Scientist: A phenylalanine lies beside two glutamates on one strand of our target, a putative HTH-type transcriptional regulator from Klebsiella.

The target sequence is: MNVKEFKRSKLYVNVYNQLKEMIFKGIYPEGHKLPSEPELARLLNVSRVTLRQSLALLQEDGVIESRHGSGNIVLKRGSDGKMLLDRLACPLDKCLAGGYARREIESETFPGDRFACEIFERDIPVSISVIRKFYQGEICVAFCYTSLPPDLAELNSAVINDPEKLADFIENQCYQLAQASHLEFKVTAQTDTLRLAGVASPDKKYMLITEKVMNAMGKVMLFNKYYIPTQKMVLKINLTSKHE

The starting minibinder, 69 residues long, is: SKIFEIVTSQLSDEVKKKMLKYLVKMDDDDDDDDENSVEKIEKTKEALILILKNNPEYADEIMKALKLL

Backbone model:
Amino acid sequence: MNVKEFKRSKLYVNVYNQLKEMIFKGIYPEGHKLPSEPELARLLNVSRVTLRQSLALLQEDGVIESRHGSGNIVLKRGSDGKMLLDRLACPLDKCLAGGYARREIESETFPGDRFACEIFERDIPVSISVIRKFYQGEICVAFCYTSLPPDLAELNSAVINDPEKLADFIENQCYQLAQASHLEFKVTAQTDTLRLAGVASPDKKYMLITEKVMNAMGKVMLFNKYYIPTQKMVLKINLTSKHE
Amino acid sequence: SKIFEIVTSQLSDEVKKKMLKYLVKMDDDDDDDDENSVEKIEKTKEALILILKNNPEYADEIMKALKLL
């Protein structure tokens, strides 16, 4: 690989990351067209070849879609597993094939326990436990347990006591505040808990996704356990080389 | 387990929802060992006792369920 080829590979990865960030921040809102390829190339001061490589990766991510005669459209944040794993986003938007049509949510405040203290790596006098169940038609296709610490500034009583605001925080707003997340994936067998939850799995196997969402200070903001039937799992990631 | 199914079939939807919150915390997802039936019964008892302590309005149904265990 010569110096020019090395520089081009770094450049289109950088442009891809820039465009992803701009879309995530809402500079190009969902449902809207990106500027044309010549305009974007000029705005970003890159060749059209470099830009096309970057746009191709964004299209593979499900962030944009090329539509005949309409150019590149920024896609709505999907609930059908189109989003790739490397996004700071709800695991269901990244991993649940077919998405979901509705969600049930229940929350309850508990005294802190060893589980909460280990997760948040500090004394937690009170934790908020949230259960969400996700449905395709009448079939429950995902089950999530969320643990929240009591002292997040964004979790005031108005949010905690409104199921839709609480769900929106867990599924959307926390990722806008997050710097990073840690995900672990493990295949698990059906437990009494999963039987009680009623998550349908023909082979009685589930993907457990554990997620710690962390702020800019490196502190865990919330913890998720997602249980998804193995038949409903999709895992997609575009890996890029990091040349310097 | 069959005992778990018998017990939970007699509980209201409200108590079952509360059980989910306790049981999911008690599950050891880091261990591949199968839980024996004694451990499963003890987890179910513990969850019901914790619900009883915090929700006395469900005492009659929880006490009936505990007697089955």

How do they meet?

Colleague: All structures here, and all effects on binding, are computed rather than measured. The binder's second helix lies across that phenylalanine, Phe110, along with the target's Glu106, Glu108, Ile131, Phe143 and Tyr145. Its first helix meets a target helix carrying Asp192 and Leu196, and its acidic loop reaches Lys186 and Lys225. Every residue numbered above 100 is the target's, and the rest are the binder's.

Scientist: The first round changes serine 1 to aspartate, lysine 21 to phenylalanine and valine 24 to alanine. What happens?

Colleague: Ser1 hydrogen-bonds to Asp192, Lys21 lies against Phe110 and Ile131 while pairing with Glu108, and Val24 touches Tyr145. Predicted binding is unchanged, so the starting sequence remains the working design. Phe21 covers more of the sheet but lacks the salt bridge, Ala24 touches Phe143 and Tyr145, and Asp1 only grazes Arg195. Gains and losses may cancel.

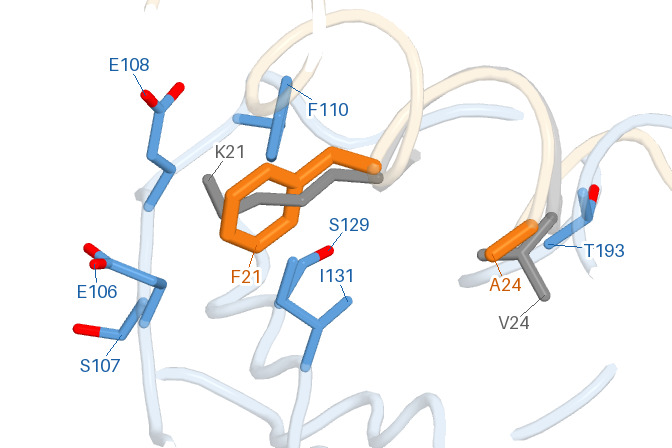
Lysine 21 to phenylalanine and valine 24 to alanine, with old side chains gray, new ones orange, and target residues including Glu108, Phe110 and Ile131 blue. Only one of the repeated predictions is pictured each time, with dashes for its possible hydrogen bonds; the text counts only contacts that most of the models share.

Scientist: What about glutamate 5 to glutamine, lysine 21 to arginine and leucine 23 to proline?

Colleague: Glu5 brushes Arg195, Lys21 pairs with Glu108, and Leu23 rests on Thr193. This is a large predicted loss, and the variant cannot be placed reliably. Proline may break the second helix, though its effect is not isolated.

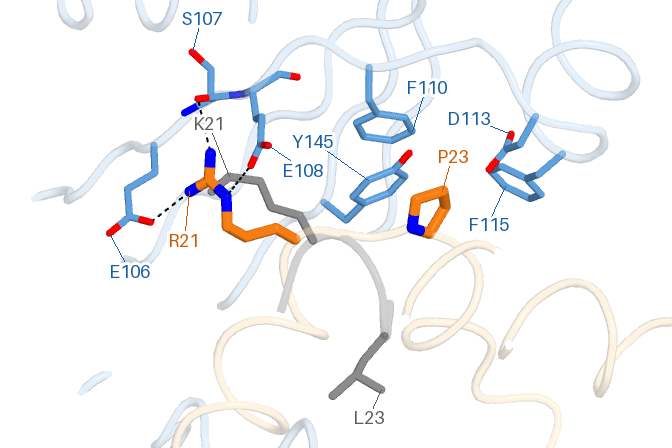
Lysine 21 to arginine and leucine 23 to proline, with target Glu108, Phe110 and Tyr145.

Scientist: And lysine 16 to leucine, leucine 20 to isoleucine and lysine 25 to serine?

Colleague: Lys16 touches Leu196, while Leu20 nestles among Phe143, Thr193, Leu196 and Ala197. Lys25 lies along Phe115 and Tyr145 and pairs with Asp113. Together the substitutions are expected to reduce affinity greatly, leaving no dependable bound structure. Serine is too short to replace lysine's contacts, and isoleucine's branch near the backbone may fit poorly. Any of the three could contribute.

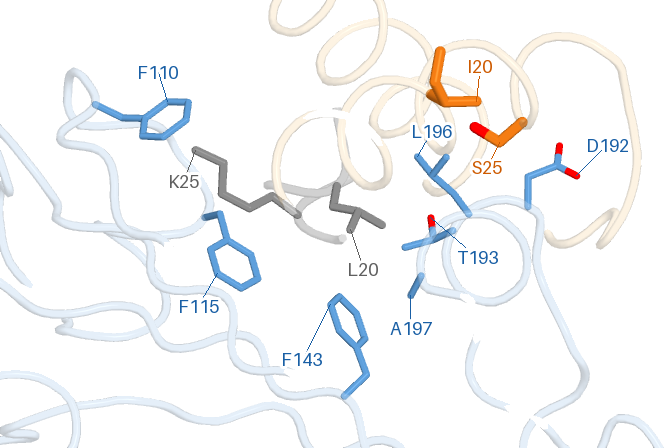
Leucine 20 to isoleucine and lysine 25 to serine, overlaid on the earlier design's pose beside target Phe115, Phe143 and Leu196.

Scientist: What does lysine 21 to methionine do alone?

Colleague: Lys21 spans Glu106, Ser107, Glu108, Phe110 and Ile131. The variant is a better predicted binder and becomes the working design. Met21 keeps those neighbours without the salt bridge, while Leu20 gains Ile131 and Val24 gains Tyr227. Despite the nearby acids, this spot seems to reward a nonpolar chain more than a charge.

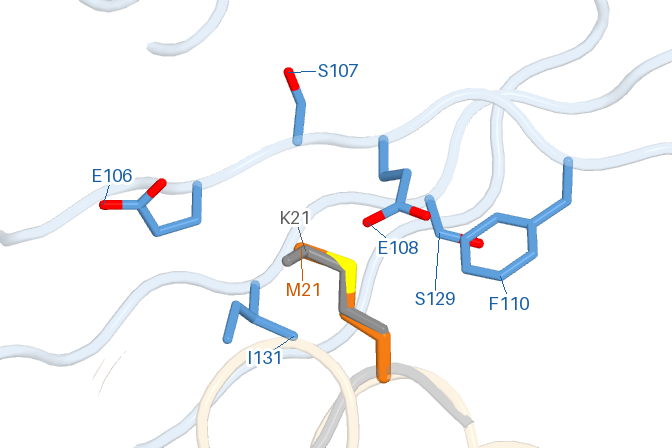
Lysine 21 to methionine, with target Glu106, Glu108, Phe110 and Ile131.

Scientist: How about valine 38 to glutamate?

Colleague: Val38, in the third helix, has no lasting contact with the target. The substitution is predicted to be neutral and is not kept. Glutamate finds no partner either, which probably explains it.

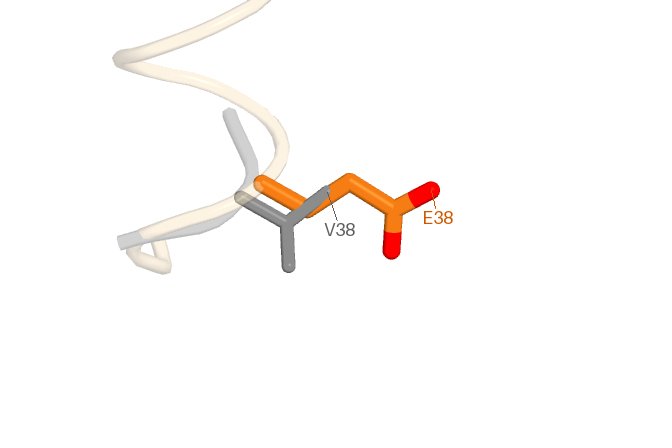
Valine 38 to glutamate, with no target residue near enough to draw.

Scientist: And aspartate 29 to glycine, in the loop?

Colleague: Asp29 touches Leu208, pairs with Lys225 and hydrogen-bonds to Tyr227. Predicted binding is about the same, so aspartate stays. Gly29 makes a backbone-to-backbone hydrogen bond with Ala189, and Asp27 gains a bond to Thr191. The loop may compensate by rearranging.

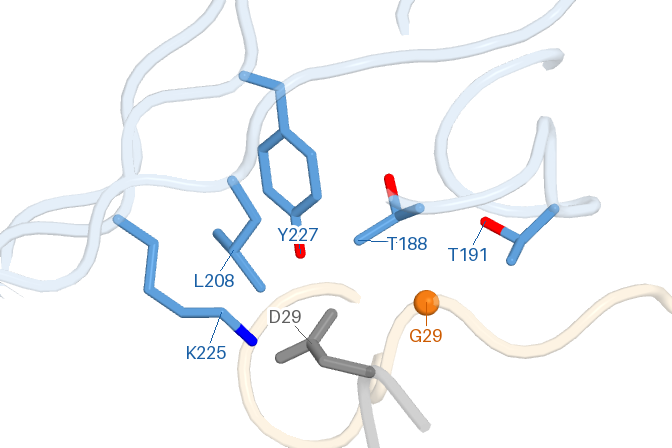
Aspartate 29 to glycine, with target Leu208, Lys225 and Tyr227.

Scientist: What comes of lysine 16 to leucine, tyrosine 22 to alanine and valine 24 to leucine?

Colleague: Lys16 meets Leu196, Tyr22 meets Phe110, and Val24 sits among Phe143, Tyr145 and Tyr227. The result is a far poorer predicted binder with an uncertain placement. Leucine may crowd valine's aromatic niche, and alanine removes a ring from Phe110. Leu16 also appears in the third round's predicted loss, but never alone, so the cause stays open.

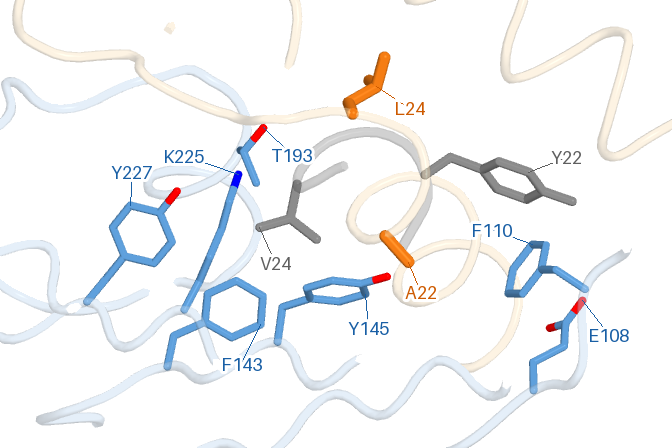
Valine 24 to leucine and tyrosine 22 to alanine, overlaid on the earlier design's pose near target Phe110, Phe143 and Tyr145.

Scientist: Does serine 9 to glycine matter?

Colleague: Ser9, in the first helix, does not steadily engage the target. Predicted binding is unchanged, and serine stays. Glycine adds no contact, and its usual cost to a helix is not apparent here.

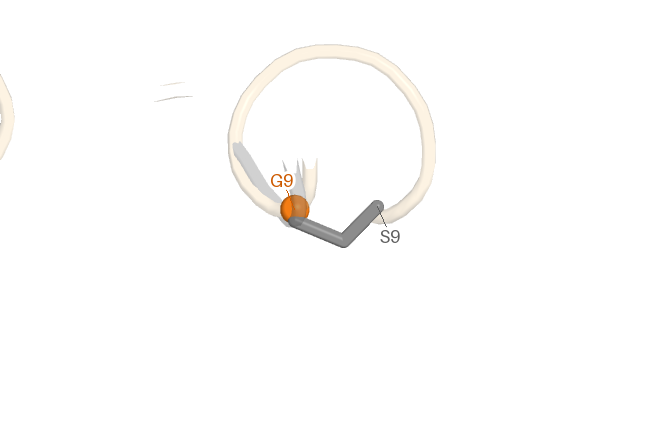
Serine 9 to glycine, with no target residue within drawing range.

Scientist: What about phenylalanine 4 to arginine, on the same helix?

Colleague: Phe4 rests against Asp192 and Leu196. The substitution is predicted to be strongly deleterious. Arg4 forms a salt bridge with Asp192 but loses Leu196, and Leu23 leaves Thr193. An ion pair apparently cannot replace the ring's hydrophobic cover of Leu196.

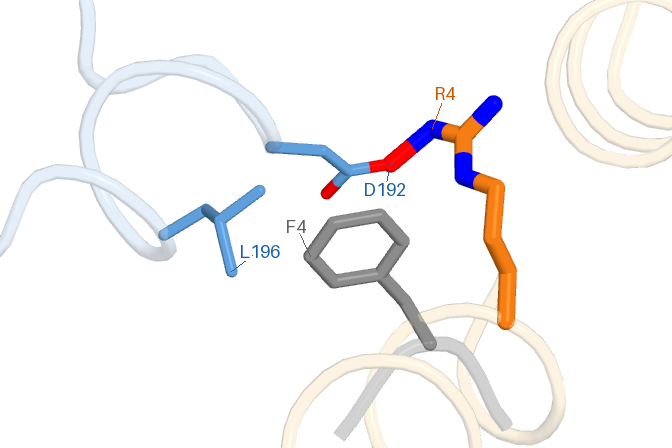
Phenylalanine 4 to arginine, with target Asp192 and Leu196.

Scientist: And isoleucine 62 to valine?

Colleague: Ile62 is in the fourth helix, without a regular target partner. Affinity is expected to hold level, so the working design stands. Val62 also stays off the target, and a new contact between Met19 and Leu196 seems to count for little.

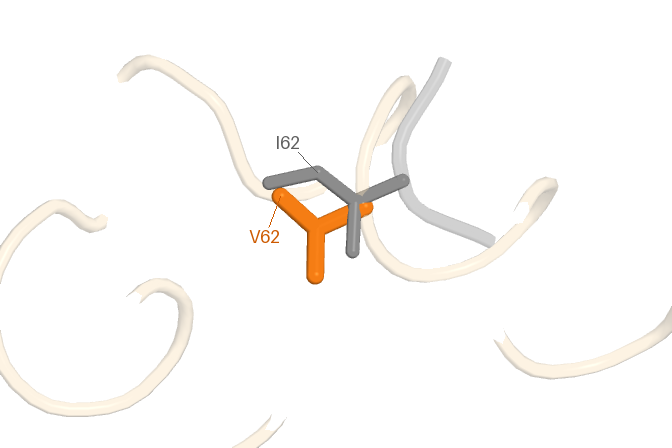
Isoleucine 62 to valine, with no target residue close enough to show.

Scientist: Suppose aspartate 29 to glycine comes with lysine 45 to arginine and isoleucine 49 to leucine?

Colleague: Of the three, only Asp29 engages the target, at Leu208, Lys225 and Tyr227. The combination is predicted to be neutral and is set aside. Gly29 again bonds to Ala189 and Asp27 to Thr191, perhaps offsetting the lost contacts. Arg45 and Leu49 remain outside the interface.

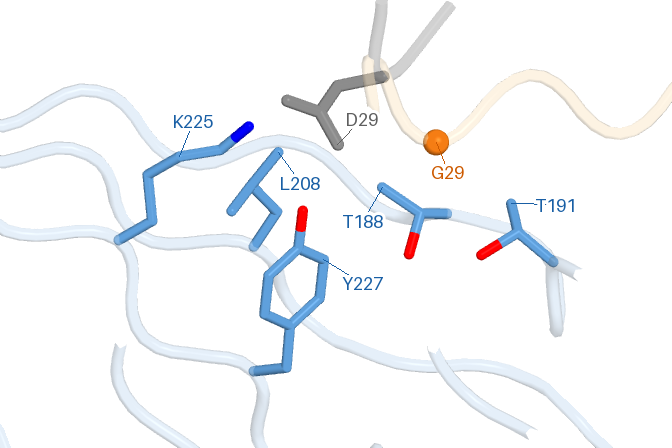
Aspartate 29 to glycine, with target Thr191, Leu208 and Lys225.

Scientist: How does methionine 21 to leucine fare?

Colleague: Met21 covers Glu106 through Glu108, Phe110 and Ile131. There is no clear predicted gain or loss, and methionine is retained. Leucine trades Glu106 for Ser129 and Val130. Nearby, Tyr22 gains a hydrogen bond to Glu108 while Val24 loses its bond to Lys225. Either nonpolar chain seems to suit this spot.

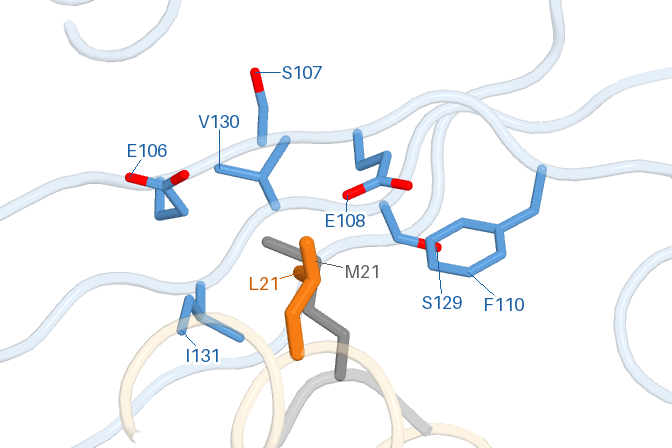
Methionine 21 to leucine, with target Phe110, Ser129, Val130 and Ile131.

Scientist: What of phenylalanine 4 to leucine, lysine 17 to serine and leucine 23 to isoleucine?

Colleague: Phe4 touches Asp192 and Leu196, Lys17 forms a salt bridge with Glu106, and Leu23 meets Thr193. Predicted binding is reduced. Leu4 misses Leu196, Ser17 offers Glu106 only a hydrogen bond, and Ile23 keeps Thr193. Val24 also slips from Phe143 and Tyr227. The lost ring and lost charge are both plausible causes.

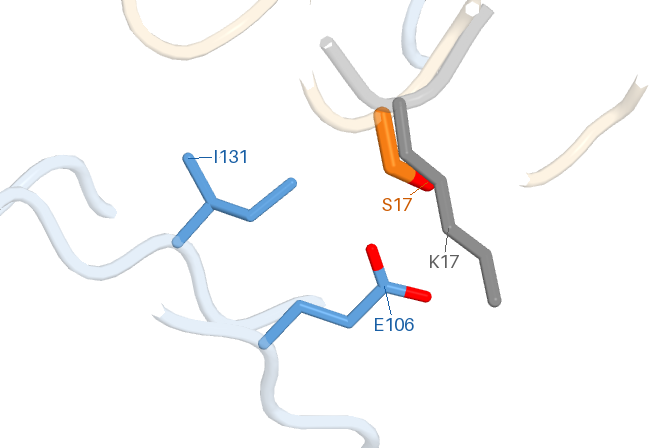
Lysine 17 to serine, with target Glu106 and Ile131.

Scientist: And lysine 17 to leucine by itself?

Colleague: Lys17 lies against Glu106 and complements its charge. The predicted loss is large, with no trustworthy arrangement of the complex. This position probably needs a positive, or at least polar, group facing the acidic strand.

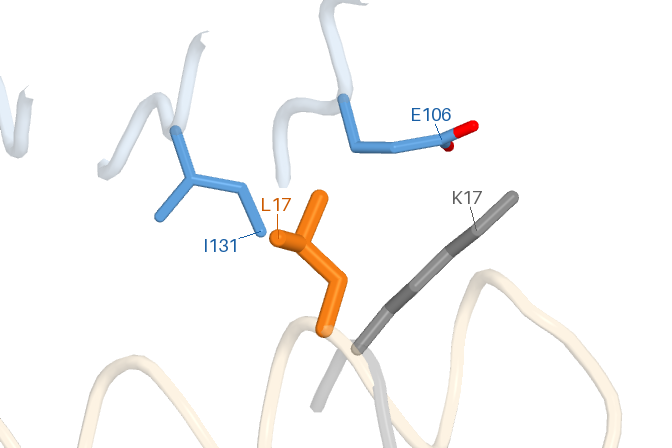
Lysine 17 to leucine, overlaid on the earlier design's pose beside target Glu106 and Ile131.

Scientist: What follows from lysine 18 to phenylalanine, aspartate 33 to glutamate and lysine 40 to arginine?

Colleague: Lys18 pairs with Glu108, Asp33 has no stable partner, and Lys40 only skims Asp192. The set is expected to enhance affinity, and all three join Met21 in the working design. Phe18 lies against Glu108 and Phe110, while Lys17 switches its salt bridge from Glu106 to Glu108. Arg40 pairs with Asp192, although near the like-charged Arg195, and Glu33 just brushes Ala189. Aromatic packing and the new ion pair may both help, but their shares cannot be separated.

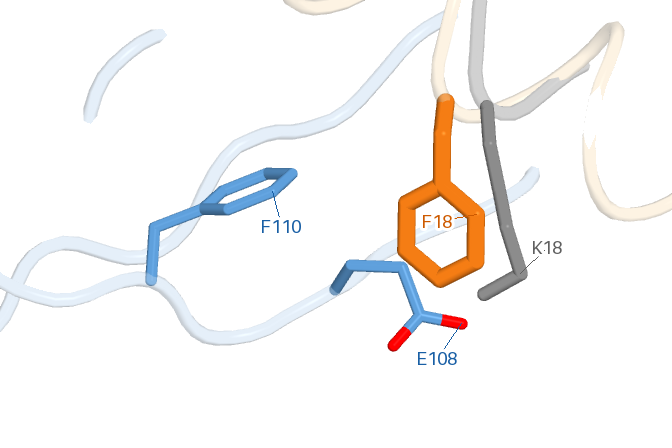
Lysine 18 to phenylalanine, with target Glu108 and Phe110.

Scientist: What does aspartate 29 to glycine do in this background?

Colleague: Asp29 still touches Leu208 and pairs with Lys225. This time the variant is a poorer predicted binder, so aspartate stays. Gly29 bonds to Ala189 as before, but Asp32 loses its backbone bond to Lys205, and Val24 no longer leans on Lys225. Since glycine is tolerated in earlier rounds, its cost may depend on how the loop now sits.

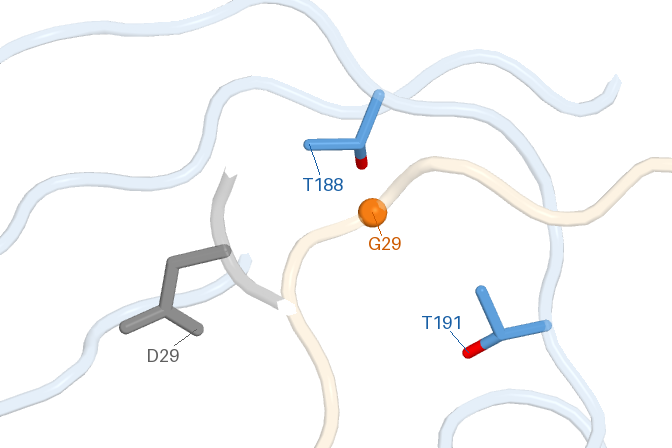
Aspartate 29 to glycine, with the old binder overlaid on the new pose near target Thr188 and Thr191.

Scientist: How about glutamate 5 to aspartate, methionine 19 to leucine and isoleucine 49 to leucine?

Colleague: Met19 grazes Leu196, and the other two have no persistent contact. Predicted binding is unchanged, and none is carried forward. Asp5 pairs with Arg195 and Leu19 settles on Leu196, but loop contacts with Thr191 and Lys205 are lost, possibly balancing them.

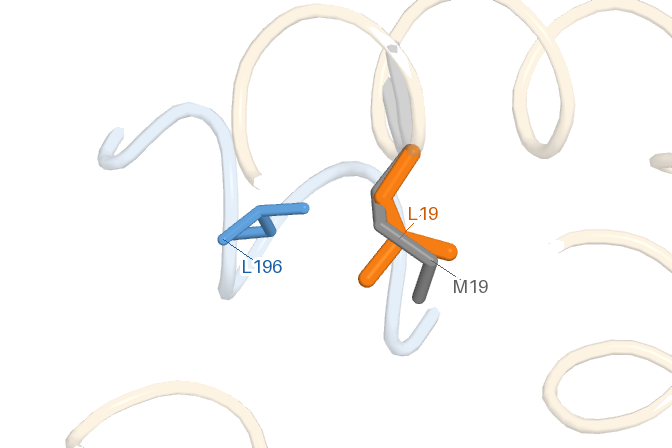
Methionine 19 to leucine, with target Leu196.

Scientist: And leucine 50 to lysine?

Colleague: Leu50, in the third helix, lies outside the interface. The substitution is predicted to be neutral and is not adopted. Lysine likewise has no steady target contact, presumably why so little changes.

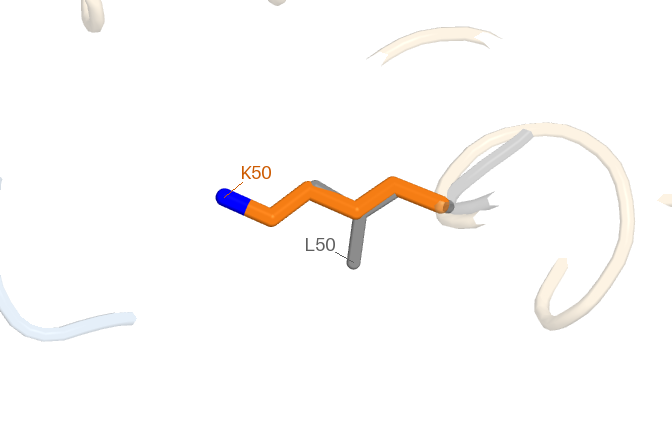
Leucine 50 to lysine, with no target residue near enough to appear.

Scientist: Which design comes out best overall?

Colleague: The one combining lysine 18 to phenylalanine, lysine 21 to methionine, aspartate 33 to glutamate and lysine 40 to arginine. It is a far better predicted binder than the start, with a confidently modelled interface.

Its sequence is: SKIFEIVTSQLSDEVKKFMLMYLVKMDDDDDDEDENSVERIEKTKEALILILKNNPEYADEIMKALKLL

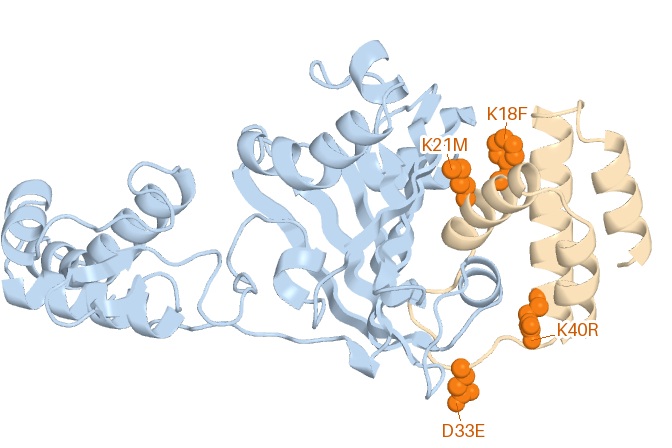
The whole final complex, with the target pale blue, the binder pale orange, and side chains that differ from the start as orange spheres.

Scientist: So what does this target want from a binder?

Colleague: The predictions favor a hydrophobic helix face bordered by complementary charges. Position 21 suits methionine or leucine over Phe110 and Ile131, and position 4 suits phenylalanine against Leu196. Leu20 and a compact residue at 24 occupy the surface around Phe143 and Tyr145. At the edges, Lys17 faces the acidic strand, Lys25 meets Asp113, and Asp29 meets Lys225. An aromatic ring at 18 and arginine at 40 are favored as part of a combination.

The predictions argue against arginine at 4, leucine at 17, and glycine at 29 in the final design. Proline within the second helix, a larger residue at 24 and changes at 16, 20, 22 or 25 deserve caution, though that evidence comes from grouped substitutions. Those tried away from the interface leave predicted binding about where it is.